Side-chain substitutions in a nanobody against a Bradyrhizobium DUF6894 protein

A glutamate projecting from a helix, with nonpolar side chains beside it and an acidic loop beyond, marks the site on this target, a DUF6894 family protein from Bradyrhizobium.

Target sequence: MAFAGMPRYYFDIENGEPYRDEVGEDLTDDQAAWRTALRLSREIEDRLAPGGTWRVQVSNSRQVTVFKIEIKSEWVEVKPPH

Starting nanobody: QVQLVESGGGPVEAGGSLRLSCAASGRTDSLYVMAWFRQAPGKEREFLSVLILSSGRTSIADSVKGRFTMSRDPAKITVYLQMNGLKPEDTAVYYCAASSLLLGRFNPSEELYDDWGQGTQVTVSS

Predicted starting complex, target first:
């Protein structure tokens, strides 16, 4: 009998301020982690405004980065004053 | 539709402890996280803790780390907030919230939470 616990993946998110995932999620493999990262990126897209940047970085329990997703929007002309 | 009911609030002396409960009912099968927030008079609502329902794992805001812990009853959708070493500054209405969004676990923004309880008052006397 082979015992291999499910791999654990960590999803660090940045939107100006980093949100480090200290909890993680047990997922079957890199492909499952990618699907989770895509679902997360879709939720981010629903909330993205011009001039925003979001970064999602997925790492495994050995702290090896497996995937990165960057979602960026830019205002290309002079921004209105705030 | 999800209903959230908080309980366990009340008066407590500084240094004391309280345990808050939040029971979820209704269509809870789509929920991903439950969280605790609080709002002191005249202040913005503050994120305290989030629990991932599938694993029971939690994250605690730095401001209360070491004093507050979150947990759940595995038999039903009920979460708890254990509050130790209470201070007068902890006086607030405490709210339970829930979300079906993955993003709710990573971003302490209240607009990511669609379901809210009515709150339970905690009053810490000096």
């Amino acid at each position: 009998m082979a015992f291999a616990g499910m791999p654990r993946y960590y999803f660090d998110i940045e939107n100006g301020e980093p949100y480090r995932d200290e909890v993680g999620e047990d997922l079957t493999d890199d492909q499952a982690a990618w699907r989770t990262a895509l679902r997360l990126s879709r939720e981010i897209e629903d909330r993205l405004a011009p001039g925003g940047t979001w970064r999602v970085q997925v790492s495994n329990s050995r702290q090896v980065t497996v995937f990165k997703i960057e979602i960026k929007s830019e205002w290309v002309e002079v921004k209105p004053p705030h | 539709q999800v209903q959230l009911v908080e309980s366990g609030g009340g008066p407590v002396e500084a240094g004391g402890s309280l345990r808050l409960s939040c029971a979820a009912s209704g269509r809870t099968d789509s929920l991903y996280v439950m969280a605790w927030f609080r709002q002191a008079p005249g202040k913005e609502r503050e994120f305290l803790s989030v629990l991932i329902l599938s694993s029971g794992r939690t994250s605690i805001a730095d401001s209360v780390k070491g004093r507050f812990t979150m947990s759940r009853d595995p038999a039903k959708i009920t979460v708890y907030l254990q509050m130790n070493g209470l201070k007068p500054e902890d006086t607030a209405v405490y709210y339970c919230a829930a979300s079906s969004l993955l993003l709710g676990r990573f971003n302490p923004s209240e607009e990511l939470y669609d379901d809210w309880g009515q709150g339970t008052q905690v009053t810490v006397s000096s």

All structures and binding effects here are predicted from modelled interfaces, not measured. Numbering is sequential along each chain, without an antibody scheme. Substitutions are always in the binder, and each mutant is compared with the parent sequence, the best design so far.

1. The first mutant has alanine in place of Thr58, which grazes target Val23 from CDR2, and valine in place of Asn107, a CDR3 residue without a steady partner. Of the two designs, the better predicted binder is the mutant, and both substitutions carry forward. Ala58 stays peripheral, while Val107 meets target Tyr19 and Trp54, plausibly adding nonpolar burial.

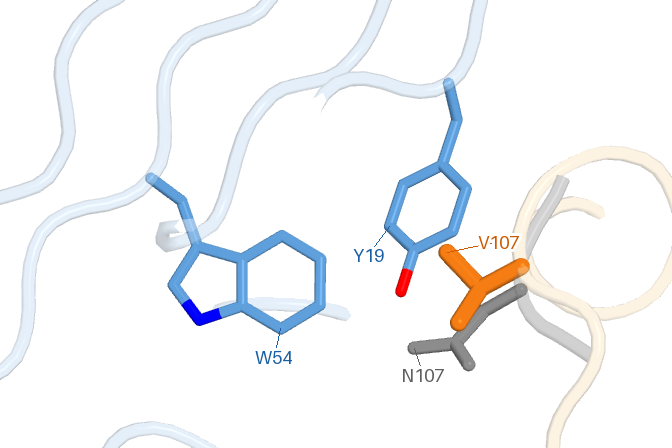
Valine (orange) in place of Asn107 (gray), with target Tyr19 and Trp54 in blue. Throughout, dashed lines are the polar contacts of just the one model drawn; some don't hold up in repeat predictions, and the text doesn't count them.

2. Arginine in place of Leu101 and phenylalanine in place of Leu102 alter CDR3 leucines lying against target Glu43 and against Arg39 and Leu40, respectively. Were the binder to take on both, the expected result would be weaker binding. Arg101 hardly reaches Glu43, and Phe102 trades target Leu40 for Thr36, suggesting a poorer fit along the helix.

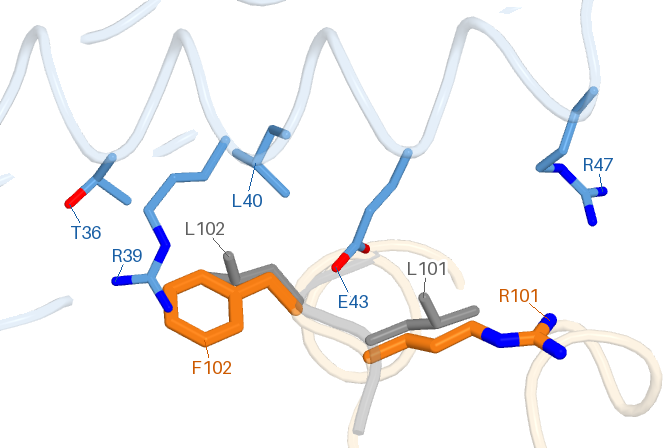
Arginine and phenylalanine in place of Leu101 and Leu102, with target Thr36, Arg39, Leu40 and Glu43.

3. Valine in place of Leu101, beside target Glu43, accompanies glycine in place of Phe106, whose ring lies among target Phe11, Ile13, Asp21 and Leu40. The mutant is predicted to lose much affinity. Val101 keeps its contact, but Gly106 merely brushes target Tyr19, so the missing ring is the likelier cause.

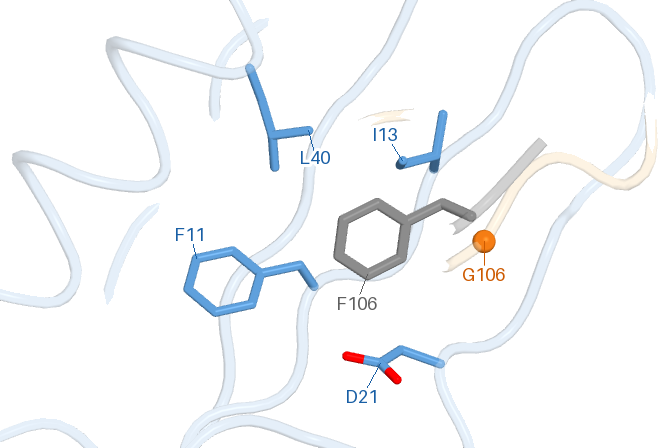
Glycine in place of Phe106, with target Phe11, Ile13, Asp21 and Leu40.

4. Next come leucine in place of Arg57, which touches target Val23 and pairs with Asp26, and valine in place of Leu102, against target Arg39 and Leu40. In the model, this binder underperforms the parent sequence. Val102 keeps those neighbours, but the salt bridge disappears and binder Leu103 leaves target Ile44; either loss could matter.

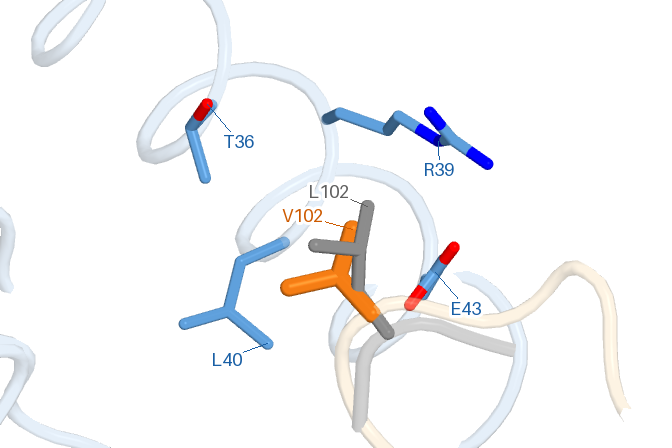
Valine in place of Leu102, with target Thr36, Arg39, Leu40 and Glu43.

5. Valine in place of Ile52, which grazes target Val23, joins tyrosine in place of Phe106, in the target's Phe11 pocket. The pair is predicted to strengthen binding and is kept. Val52 has no steady contact, Tyr106 retains the old ring's partners, and binder Val107 exchanges target Trp54 for Ile13. These contacts do not clearly explain the gain.

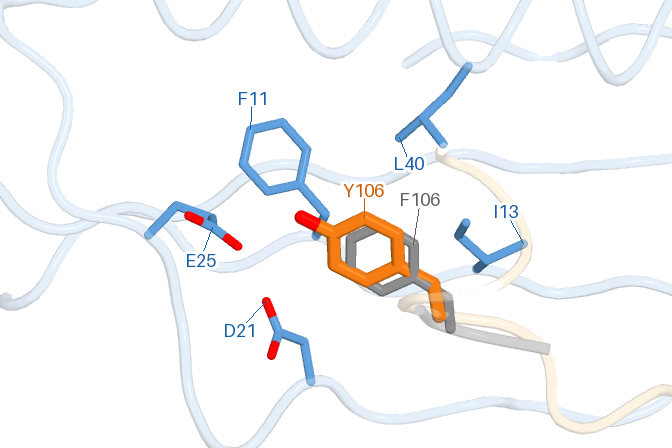
Tyrosine in place of Phe106, with target Phe11, Ile13, Asp21, Glu25 and Leu40.

6. This mutant carries tryptophan in place of Leu101, against target Glu43, and valine in place of Pro108, against target Tyr19. The parent sequence is by far the better predicted binder. Trp101 still meets Glu43, whereas Val108 loses Tyr19. Proline restricts the backbone, so its removal may also loosen CDR3.

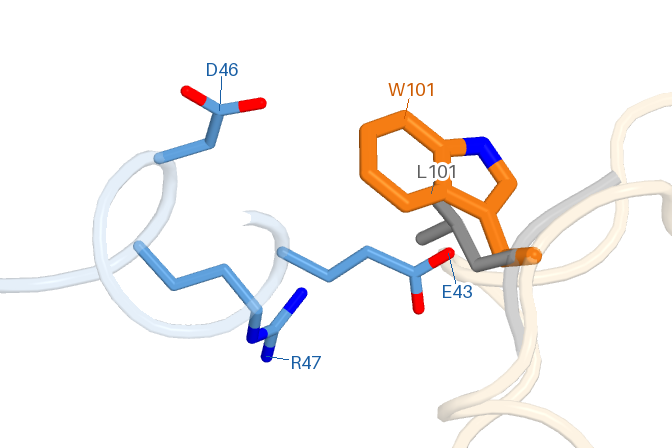
Tryptophan in place of Leu101, with target Glu43, Asp46 and Arg47.

7. Valine in place of Ala58, near target Val23, comes with aspartate in place of Leu102, on target Arg39 and Leu40. Adopting them would bring a large predicted loss of binding. Val58 remains peripheral. Asp102 forms a salt bridge with Arg39, but gives up Leu40 and puts negative charge beside target Glu43, costs that probably outweigh the new pairing.

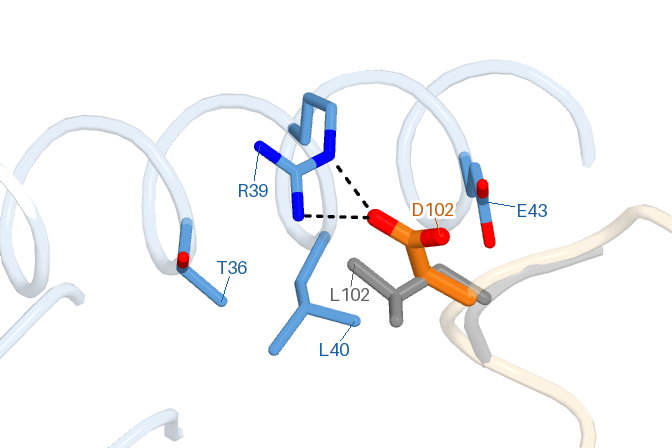
Aspartate in place of Leu102, with target Arg39, Leu40 and Glu43.

8. Tyrosine goes in place of Arg105, which forms salt bridges with target Asp21 and Glu25, and aspartate in place of Glu111, which skims target Arg47. The mutant is expected to gain affinity and becomes the parent sequence. Tyr105 only brushes target Val23, but Asp111 makes a backbone hydrogen bond with Arg47, and binder Arg57 switches from target Asp26 to Glu25, away from the like-charged Arg8. Together these may repay the lost bridges.

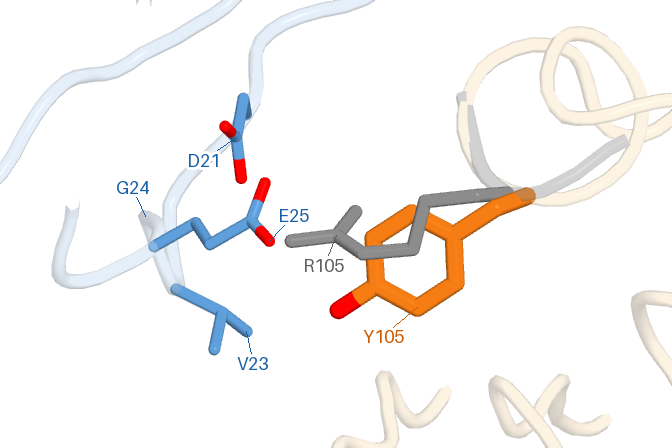
Tyrosine in place of Arg105, with target Asp21, Val23 and Glu25.

9. Phenylalanine in place of Leu102, on target Arg39 and Leu40, now accompanies glutamate in place of Pro108, on target Tyr19. Computationally, the binder falls far short of the parent sequence. No reliable pose emerges, so contacts cannot explain the loss, although earlier mutants at both positions also fare poorly.

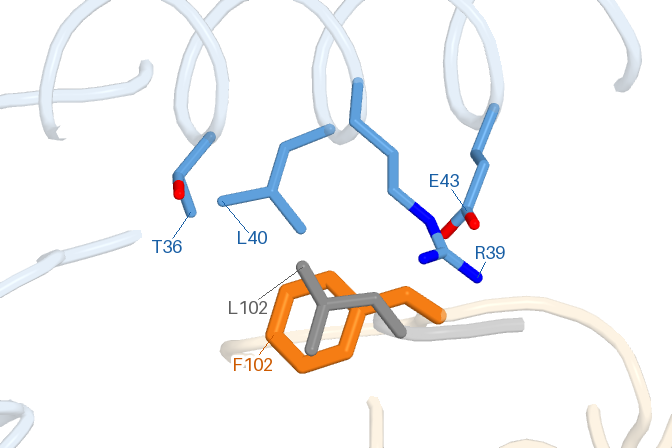
Phenylalanine in place of Leu102, laid onto the parent's pose, with target Arg39, Leu40 and Glu43.

10. Isoleucine in place of Leu103, which contacts target Leu40, Glu43, Ile44 and Trp54, is paired with aspartate in place of Tyr106, in the Phe11 pocket. Binding is predicted to weaken sharply. The mutant cannot be placed with confidence; a charge in that largely nonpolar pocket is a plausible liability.

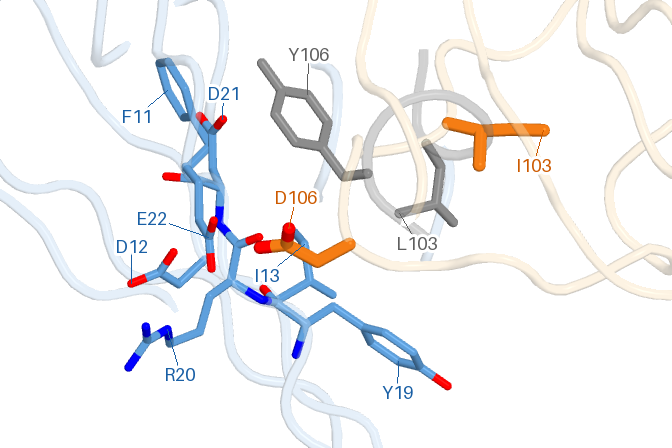
Isoleucine and aspartate in place of Leu103 and Tyr106, laid onto the parent's pose, with target Phe11, Ile13, Tyr19 and Asp21.

11. In CDR2, glycine goes in place of Arg57, the partner of target Glu25, and threonine in place of Ser59, which grazes target Val23. Of the two designs, the parent sequence is predicted to bind better. Thr59 rests more fully on Val23, but Gly57 has no steady contact, and the added packing apparently cannot replace the salt bridge.

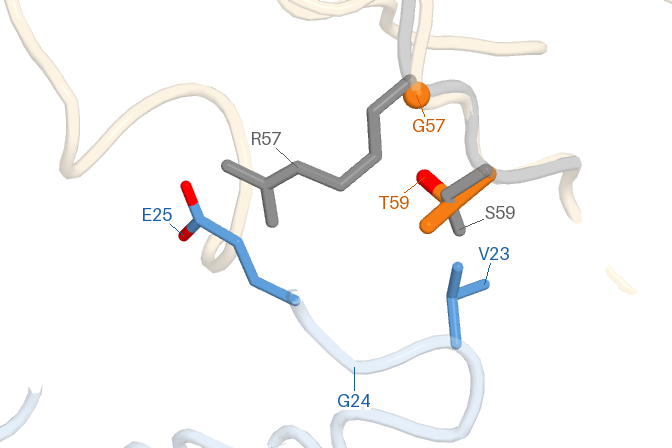
Glycine and threonine in place of Arg57 and Ser59, with target Val23, Gly24 and Glu25.

12. Aspartate in place of Leu102, against target Arg39 and Leu40, is combined with isoleucine in place of Tyr106, against target Phe11, Ile13, Asp21 and Leu40. Taking on both would mean a large computed loss of binding. The pose is uncertain, though surrendering both the leucine and the ring probably undermines the nonpolar core.

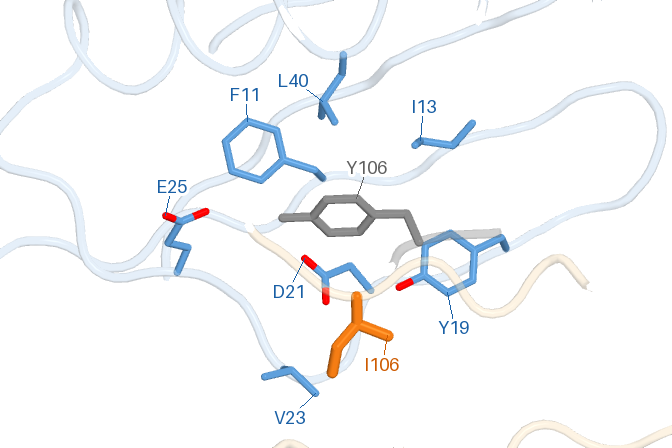
Isoleucine in place of Tyr106, with target Phe11, Ile13, Asp21 and Leu40.

13. Here leucine stands in place of Pro108, on target Tyr19, and glutamine in place of Leu112, on target Arg47. Affinity is expected to drop steeply. Leu108 keeps the Tyr19 contact, while Gln112 scarcely reaches Arg47. Lost packing there, or lost proline rigidity, could be responsible.

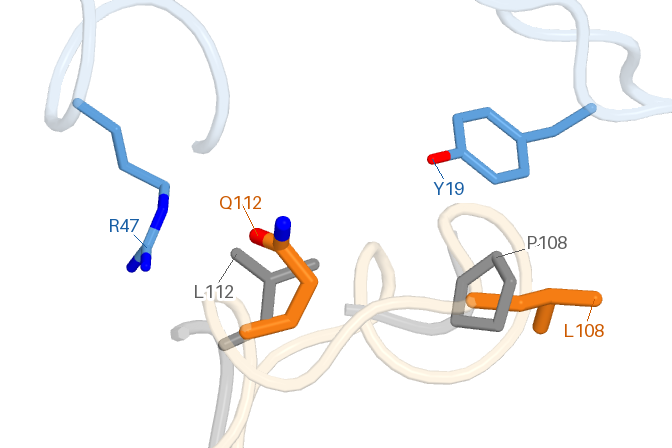
Leucine and glutamine in place of Pro108 and Leu112, with target Tyr19 and Arg47.

14. Phenylalanine in place of Leu101, against target Glu43 and Arg47, joins isoleucine in place of Leu103, against target Leu40, Glu43, Ile44 and Trp54. As modelled, the binder underperforms the parent sequence. Phe101 keeps the same partners; Ile103 gains target Ile13 and retains its backbone hydrogen bond to Glu43 but loses the packing there. Shape may therefore matter alongside hydrophobicity.

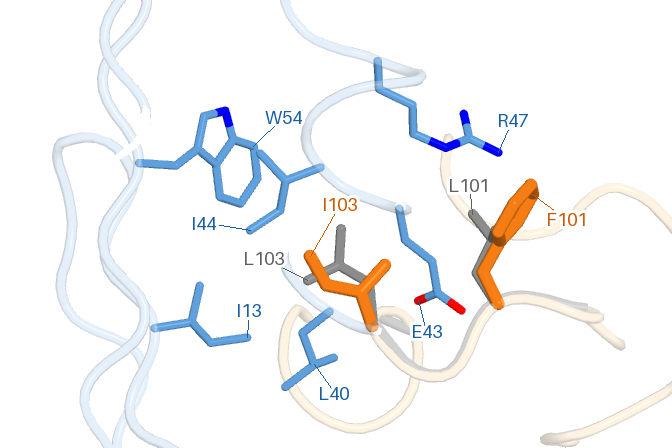
Phenylalanine and isoleucine in place of Leu101 and Leu103, with target Ile13, Glu43, Arg47 and Trp54.

15. Serine in place of Ala58 and asparagine in place of Ser100 change residues that only skim the target, at Val23 and at Arg39 and Glu43, respectively. Binding is predicted to stay about the same, and the parent sequence is retained. Both new side chains remain marginal, which probably explains the tolerance.

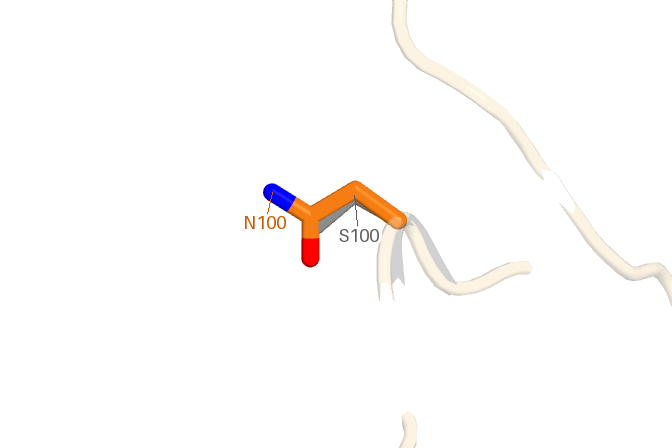
Asparagine in place of Ser100, with no target residue near enough to draw.

16. Glutamine in place of Tyr105, near target Val23, comes with glycine in place of Tyr106, in the Phe11 pocket. The better predicted binder, by a wide margin, is the parent sequence. Gln105 hydrogen-bonds to target Asp21, but Gly106 abandons the pocket and binder Arg57 loses target Glu25. The absent ring is again the main suspect.

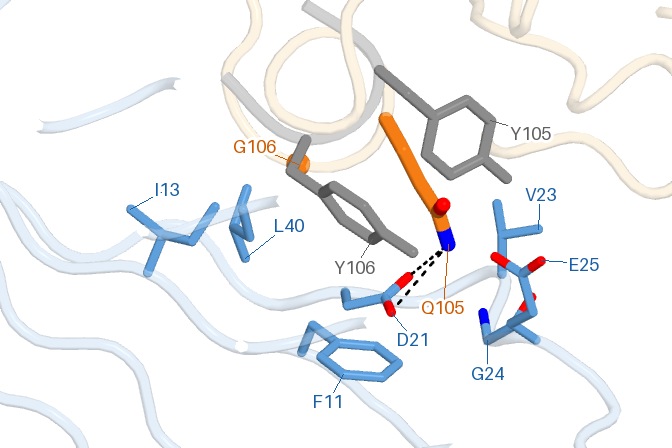
Glutamine and glycine in place of Tyr105 and Tyr106, with target Phe11, Ile13, Asp21 and Val23.

17. Histidine in place of Tyr105 and methionine in place of Tyr106 alter the same residues, by target Val23 and in the pocket. The modelled result is a large loss of binding. Met106 reaches target Phe11, Ile13 and Leu40 but not Asp21, which hydrogen-bonds to His105. The binder's Arg57 salt bridge and Asp111 hydrogen bond also vanish, perhaps compounding a flexible chain's poor imitation of a ring.

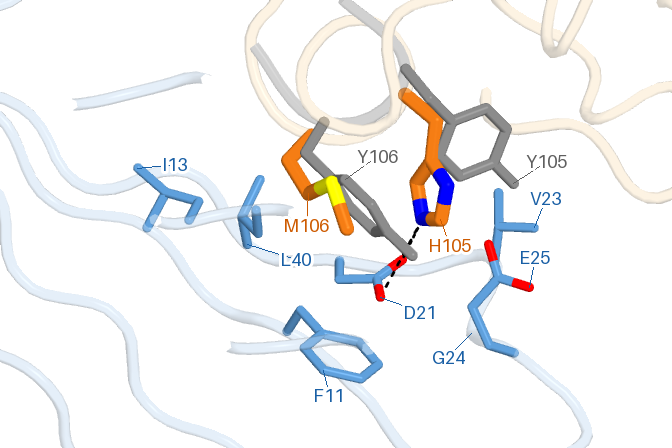
Histidine and methionine in place of Tyr105 and Tyr106, with target Phe11, Ile13, Asp21, Glu25 and Leu40.

The best design is mutant 8, predicted to bind far better than the starting nanobody. It carries Val52, Ala58, Tyr105, Tyr106, Val107 and Asp111.

Final sequence: QVQLVESGGGPVEAGGSLRLSCAASGRTDSLYVMAWFRQAPGKEREFLSVLVLSSGRASIADSVKGRFTMSRDPAKITVYLQMNGLKPEDTAVYYCAASSLLLGYYVPSEDLYDDWGQGTQVTVSS

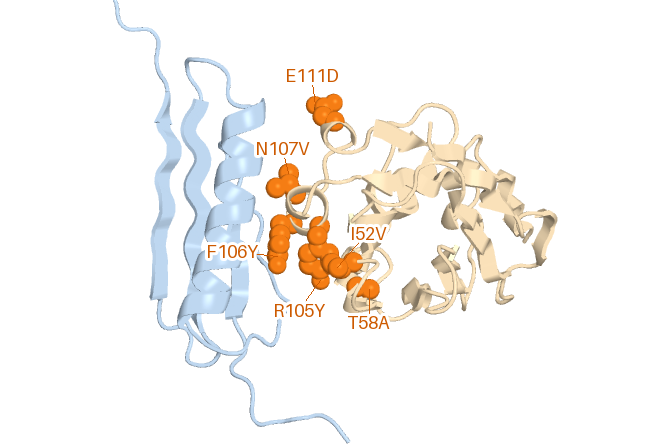
The final complex, with the target pale blue, the binder pale orange and the substituted side chains as orange spheres.

Because substitutions come in pairs, preferences at single positions remain inferences. The predictions favor a largely nonpolar CDR3, with an aromatic ring at binder position 106 against target Phe11, Ile13, Asp21 and Leu40. They favor leucines at 101, 102 and 103 along the helix, the latter two making backbone hydrogen bonds to target Glu43. Around this core, they favor valine at 107 and proline at 108 by target Tyr19, leucine at 112 on target Arg47, and arginine at 57 facing the acidic loop. Peripheral positions 58 and 100 appear to accept small polar residues, and 105 need not be charged. The changes to avoid are removing the ring at 106, the proline or Arg57, and exchanging the interface leucines for charged, polar, aromatic or beta-branched side chains.